The target was the heme-degrading monooxygenase HmoA from Thermosporothrix, possibly just one domain of it: MFIMQASFEVARQFEDRMQAKYRKDREAIKEAEGNIAYECWRREHDTTVEYVFVSKWEQEADFKKWISRDAHKQEHREQIQRRRAGEDDGFSVKKVLHSFELFV

The starting binder was a nanobody of 119 residues: QVQLVESGGGLVQPGGSLRLSCAASGSIKNLLRIGWYRQAPGEQRESVASMGIGGDTDYADSVKGRFTISRDNAKNTVALQMNSLKPEDTAVYYCHAILFTNGQFLDYWGQGTQVTVSS

Structure prediction before any mutation:
């Protein structure tokens, strides 16, 4: 079992973008081969909100197929967001990915 | 690491066909997506076609129905079949790969192959 924990931390004013991502992905992941579970955790910090997308897969290869569908679009979107916000603008995404295996 | 080498570019008349090929060397097990971009003189590089490791494809609207991306896993190659070519398809075509390893996305580019569509 392959487990991915993907944390996205954004300024509170951009929270709707993370919620839109969640709603889109929760529907799309129903068609993803090898997905065992998918959930999203939320917590607040002083000036930011953190969304943690946790997905469980039969194999790492299944997870890689899942992320491959949008890989070319994700980089482009991040570049547009940086350009539009400027380098010191409030919009940025603090992204941290950790993978785990099930210990038995 | 991956190296990408394009071939199959050239001069062709309008309405003609070309087949581009991209040979990948190195480990492709970390490959997420592979495809083709193009750049005409004085313009920005634009996506043409791409394929994810699950077989899903994406095409620019300007090439749908005329171009077909395919992959040959036995030869570690990806190809772009270009039919009904138009002068506006004239550009340098680049092979592009996205890998995922150690929690990071990595981009690799070929050197490009010239495609010229002219009478």
């Amino acid at each position: 079992m392959f487990i991915m924990q993907a944390s996205f931390e954004v300024a509170r004013q951009f929270e709707d973008r993370m919620q839109a991502k969640y709603r889109k992905d929760r529907e799309a992941i129903k068609e993803a081969e090898g997905n065992i579970a998918y959930e999203c955790w939320r917590r607040e910090h002083d000036t930011t909100v953190e969304y943690v997308f946790v997905s469980k897969w039969e194999q790492e290869a299944d997870f890689k197929k899942w992320i491959s569908r949008d890989a070319h679009k994700q980089e482009h979107r991040e570049q547009i967001q940086r350009r539009r916000a400027g380098e010191d603008d409030g919009f940025s995404v603090k992204k941290v990915l950790h993978s785990f295996e099930l210990f038995v | 690491q991956v190296q990408l080498v394009e071939s199959g570019g050239g001069l062709v008349q309008p309405g003609g066909s070309l087949r581009l090929s991209c040979a990948a060397s190195g480990s492709i097990k970390n490959l997420l997506r592979i495809g083709w971009y193009r750049q005409a003189p004085g313009e920005q590089r634009e996506s043409v076609a791409s394929m994810g490791i699950g077989g899903d494809t994406d095409y620019a609207d300007s090439v749908k129905g005329r171009f077909t991306i395919s992959r040959d896993n036995a030869k570690n190659t990806v190809a772009l079949q270009m039919n009904s070519l138009k002068p506006e398809d004239t550009a340098v075509y680049y092979c592009h790969a996205i890998l995922f390893t150690n929690g990071q996305f990595l981009d690799y580019w070929g050197q490009g192959t010239q495609v010229t569509v002219s009478s």

The site lay mainly along a helical stretch of the target, from F63 to E75, with L97 on a nearby strand. It mixed hydrophobic side chains such as I67 with polar and charged ones such as K64, R69 and H72, and all three of the binder's CDR loops reached it. Residues are numbered sequentially along each chain, not by an antibody scheme. All structures and binding effects here were computed rather than measured, and may be mistaken.

The first candidate, D58Y, was predicted to be a large loss for binding against the starting design. The binder's D58, in CDR2, had hydrogen-bonded to target H72 and formed a salt bridge with target K73. With tyrosine, the binder could not be placed reliably, perhaps because a bulky neutral ring could not replace that charge pairing.

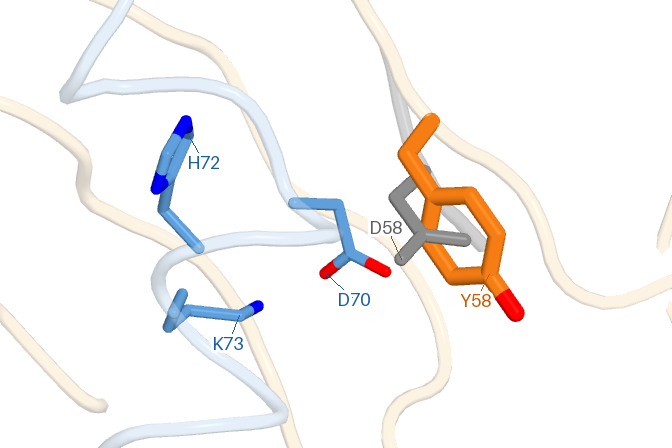
D58Y beside target D70, H72 and K73, with the old side chain in gray, the new one in orange and target residues in blue. In every panel, a dashed line is a polar contact in that particular model; the description keeps to bonds found in a majority of the models.

The sequence containing S50Q was modelled to bind far more loosely than the start. This CDR2 serine only grazed target H72, and the glutamine version had no dependable binding mode. There may have been little room for a longer side chain.

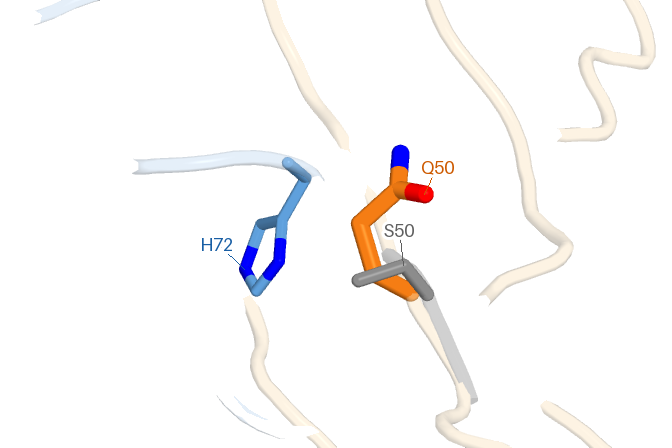
S50Q laid onto the earlier design's pose, near target H72.

All told, the L31F/R33V/G52F variant was predicted to bind much more strongly, and it became the running best. In CDR1, position 31 made no lasting contact before or after. Valine at 33 gave up the arginine's hydrogen bonds to target H72 and the S68 backbone but still rested against H72. In CDR2, where glycine had hardly reached the target, F52 lay across target S68, R69 and H72.

The binder also shifted. Its framework residues Y37 and Q44 met target H76 and I80, and its S47 hydrogen-bonded to target H72, while D58 and I98 lost their hold on that histidine and L32 left target I67. A smaller residue at 33 and a ring at 52 plausibly allowed a broader fit, though no swap could be credited alone. The following candidates carried all three.

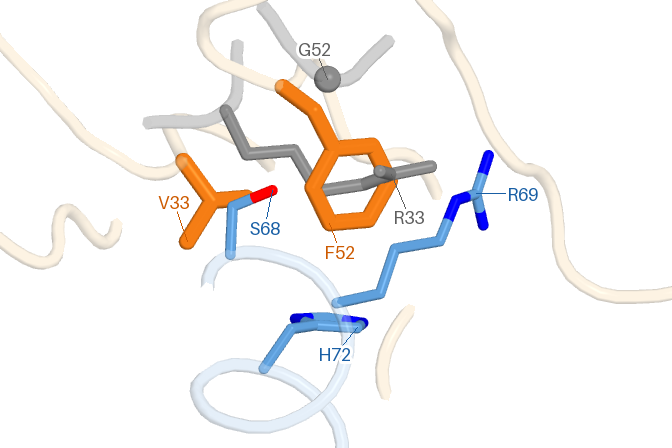
R33V and G52F with target S68, R69 and H72.

By the calculation, S50T/I53T/F105Q was a loss for binding against the new running best. In CDR2, T50 kept the hydrogen bond that serine now made to target H72, and T53 stayed against target K64 and K65. The larger change was in CDR3, where F105 had covered target I67, A71 and L97, and glutamine instead hydrogen-bonded to target K95. A polar contact was probably poor compensation for that hydrophobic cover, although the threonines may have contributed.

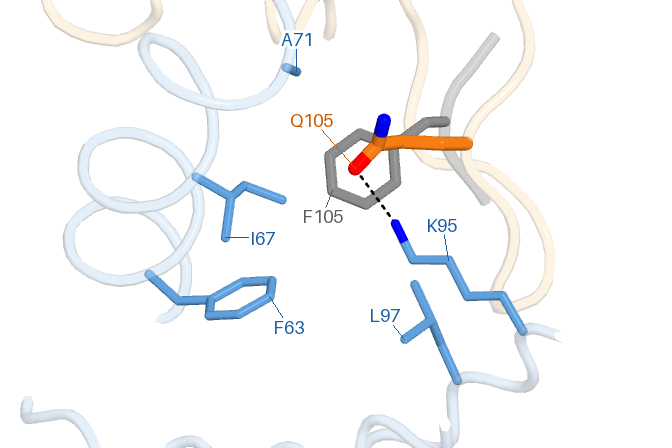
F105Q with target F63, I67, A71, K95 and L97.

The sequence containing F100W/G103W/D107H, all in CDR3, was expected to bind about as tightly as the running best. The binder's F100 had touched target F2, M4, F63 and K64, whereas tryptophan settled on F63, I67 and L97. W103 reached target M4, L97 and S99, and H107 replaced an acid that had sat close to the acidic target E75. Binder D58, however, lost a salt bridge to target R69, and F105 left target L97. Gains and losses may have cancelled.

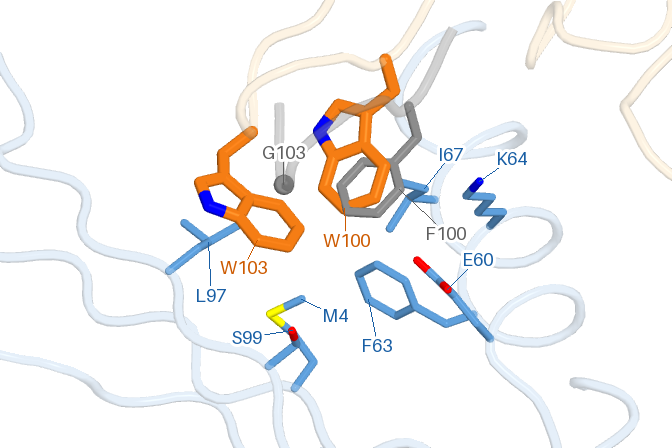
F100W and G103W with target M4, E60, F63, K64, I67, L97 and S99.

Overall, the S50L/I98L/F105Y variant was computed to bind much more weakly, and it yielded no trustworthy complex. Leucine at 50 could not hydrogen-bond to target H72. In CDR3, I98L reshaped a side chain resting on target A71, and F105Y brought a hydroxyl to a hydrophobic patch. Any of these could have been responsible, though S50L echoed the trouble with S50Q.

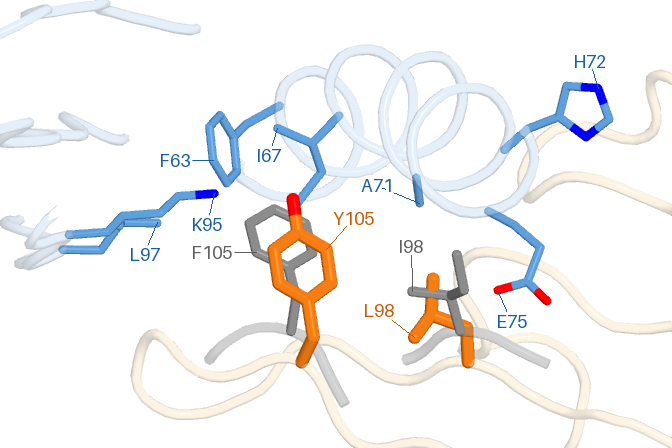
F105Y and I98L with target F63, I67, A71, H72, E75, K95 and L97.

V33I came out as a predicted loss for binding. Valine had touched only target H72, and isoleucine added S68 and A71. Yet binder Y37 lost target H76, and binder S47 lost its hydrogen bond to target H72. The extra carbon may have nudged the framework away, so that more local contact made a poorer interface.

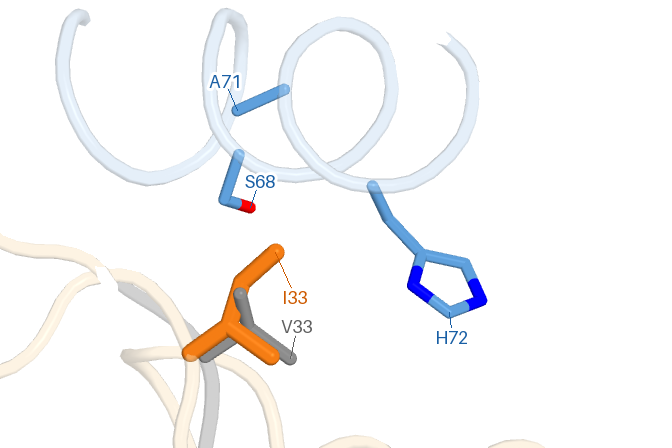
V33I with target S68, A71 and H72.

The sequence containing F52R was modelled to bind far more loosely. Of the phenylalanine's target partners, S68, R69 and H72, arginine packed only against S68, and it placed a positive charge near R69. Framework contacts with target H76 and I80 also disappeared. Repulsion and the missing ring probably both mattered.

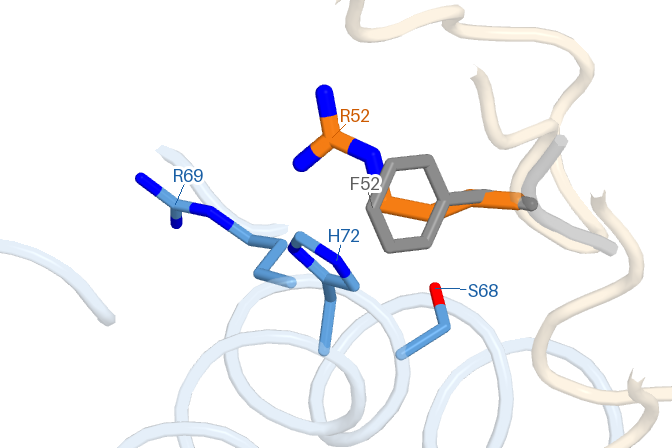
F52R with target S68, R69 and H72.

On balance, the F52Y variant was predicted to bind more weakly. Tyrosine kept the ring's contacts and added a hydrogen bond to target H72, but binder Y37 left target H76 and binder F100 left target F2. Accommodating the hydroxyl may have cost more than its bond returned.

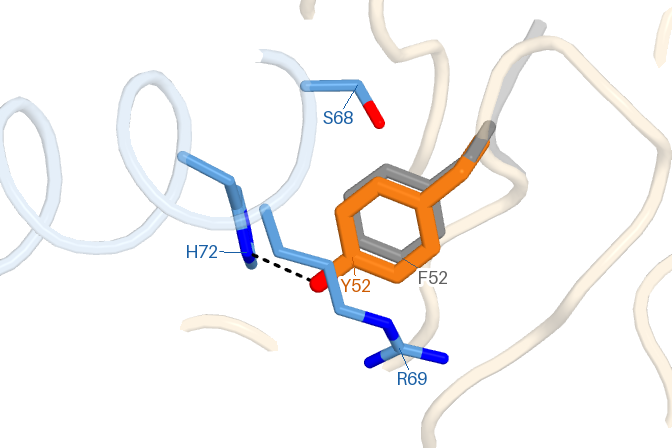
F52Y with target S68, R69 and H72.

As modelled, G54E/F100W/D107E was a large loss for binding. In CDR2, E54 gained packing on target K65 and a salt bridge to target R69, but neighboring I53 lost K65. W100 touched only target M4 and L97, and E107 kept a negative charge near target E75. Binder S47 also lost target H72 and H76. The new salt bridge apparently could not offset the rest.

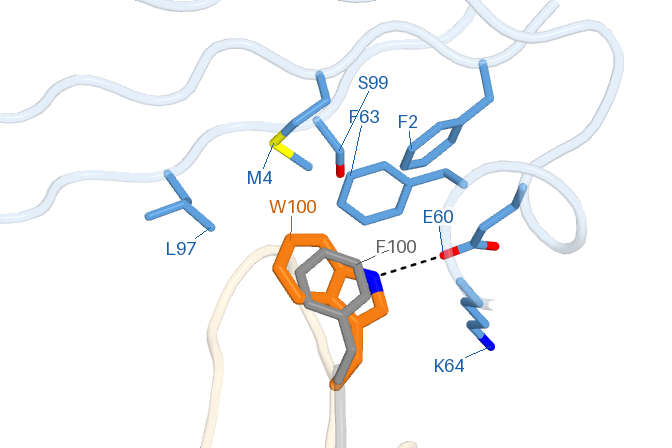
F100W with target F2, M4, E60, F63, K64, L97 and S99.

The sequence containing D107H alone was predicted to bind with essentially unchanged tightness. Histidine replaced the like-charge pairing at target E75 with packing and a hydrogen bond, while binder F100 lost target F2 and K64. The better local chemistry brought no evident net benefit.

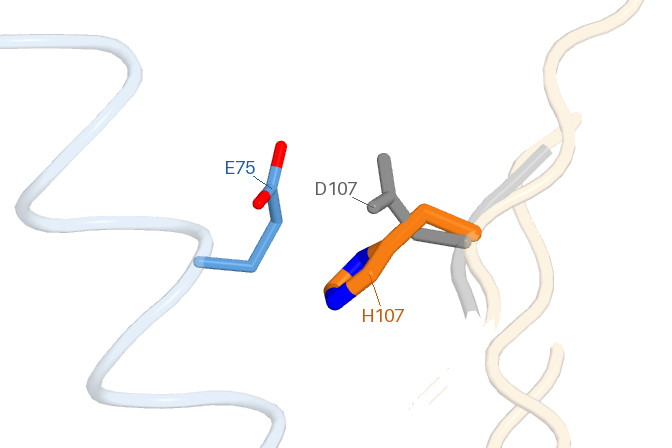
D107H beside target E75.

All told, the I53Q/H96N/F100H variant was expected to bind much more weakly, and no reliable pose emerged. The binder's I53 had lain against target K64 and K65, its CDR3 residue H96 against target E75, and its F100 against a largely hydrophobic patch. Making all three more polar probably sacrificed too much packing.

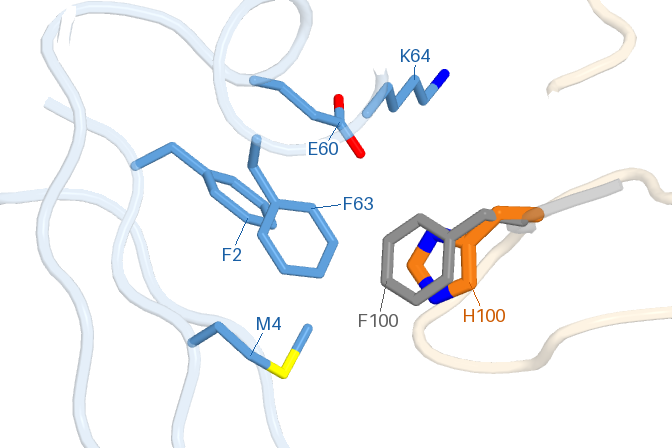
F100H laid onto the earlier design's pose, with target F2, M4, E60, F63 and K64.

In the prediction, N30D/D58E/F100L made little difference to binding. Position 30 in CDR1 stayed clear of the target, and E58 preserved the salt bridge to target R69, which binder D56 now also paired with. L100 traded the phenylalanine's contacts for target L97. A smaller hydrophobic residue seemed tolerable at 100, at least in this company.

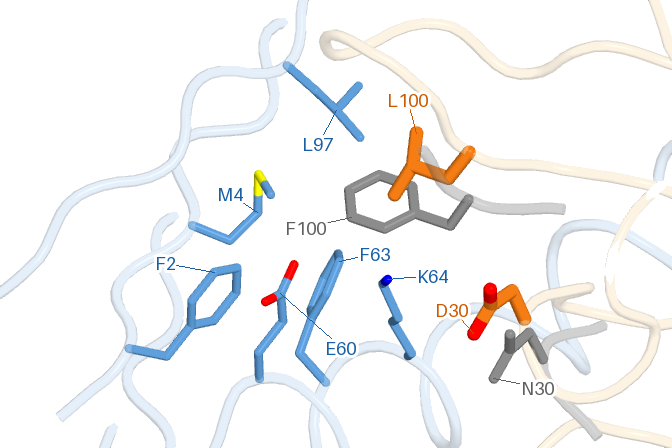
F100L and N30D, with target F2, M4, E60, F63, K64 and L97.

The sequence containing L32E/F52D/I53S was computed to bind far more loosely, with no convincing placement on the target. CDR1's L32 had rested on target K64 and S68, while F52 and I53 covered neighboring parts of the helix. Although acids might seem suited to the target's lysines and arginine, the result suggested that this stretch needed hydrophobic contact more.

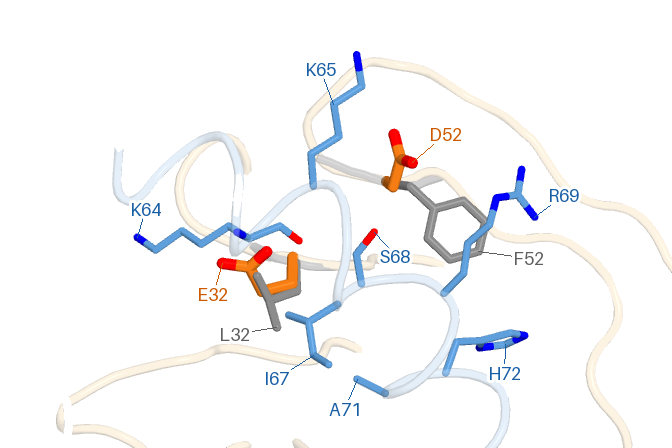
L32E and F52D laid onto the earlier design's pose, with target K64, K65, I67, S68, R69, A71 and H72.

By itself, the D107E variant was predicted to bind more weakly. The longer acid stayed near target E75 and also approached target E78, while binder Y37 and S47 lost their packing on target H76. Extending a negative charge into an acidic area probably increased repulsion.

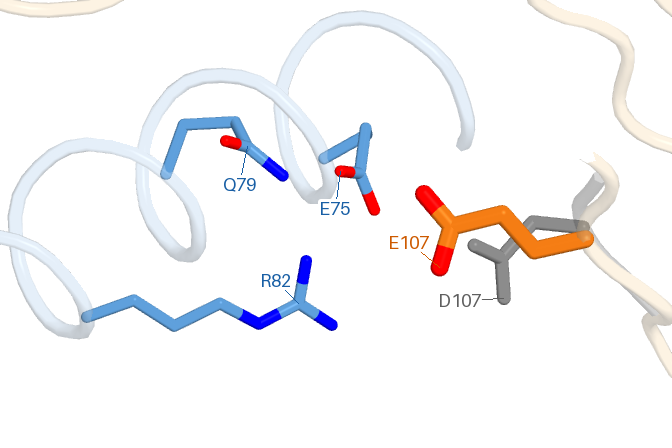
D107E with target E75, Q79 and R82.

By the calculation, G103L was a gain for binding, and it became the running best. Glycine had only brushed target L97 and S99, whereas leucine packed against L97 and H98 on the strand. Binder F100 moved onto target L97 and away from F2 and K64, and binder F105 left L97. Leucine likely filled unused hydrophobic space. Tryptophan had reached this strand too, without a net gain, but its companion swaps obscured its own effect.

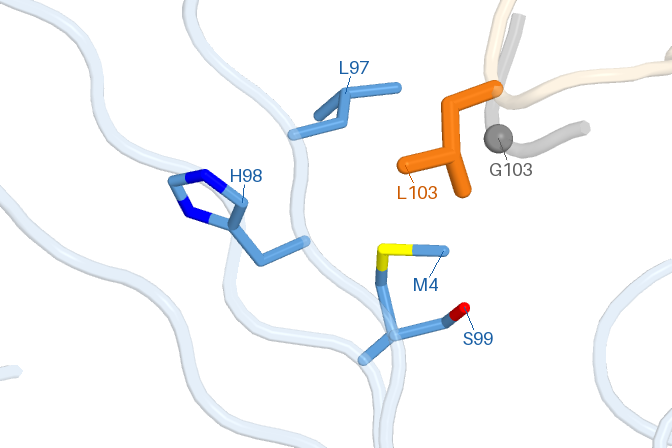
G103L with target M4, L97, H98 and S99.

The best design overall carried L31F/R33V/G52F/G103L and was predicted to bind far better than the start, with moderate confidence in its interface: QVQLVESGGGLVQPGGSLRLSCAASGSIKNFLVIGWYRQAPGEQRESVASMFIGGDTDYADSVKGRFTISRDNAKNTVALQMNSLKPEDTAVYYCHAILFTNLQFLDYWGQGTQVTVSS

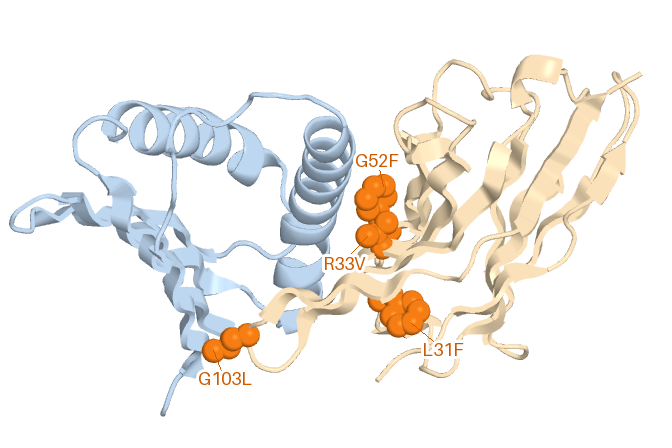
The final complex, with the target in pale blue, the binder in pale orange and side chains that differ from the start as orange spheres.

The predictions favored hydrophobic cover over the target's helix and adjoining strand. On the binder, that meant phenylalanine at 52 across target S68, R69 and H72, flanked by L32 and I53, with a compact valine at 33. In CDR3, it meant I98, F100 and F105 over target F63, I67, A71 and L97, and leucine at 103 against the strand. The binder's small S47 and S50 supplied hydrogen bonds to target H72, while framework Y37, Q44, R45 and W109 extended the interface along target E75, H76, Q79 and R83.

They disfavored larger residues at binder positions 33 and 50, a positive charge at 52 beside target R69, a longer acid at 107 near target E75, and combinations that made the hydrophobic contacts polar. Tyrosine at 58 fared badly in the starting pose. Extra hydrogen bonds or salt bridges did not by themselves bring a predicted gain, and swaps that loosened the framework's contact with target H76 consistently came out behind.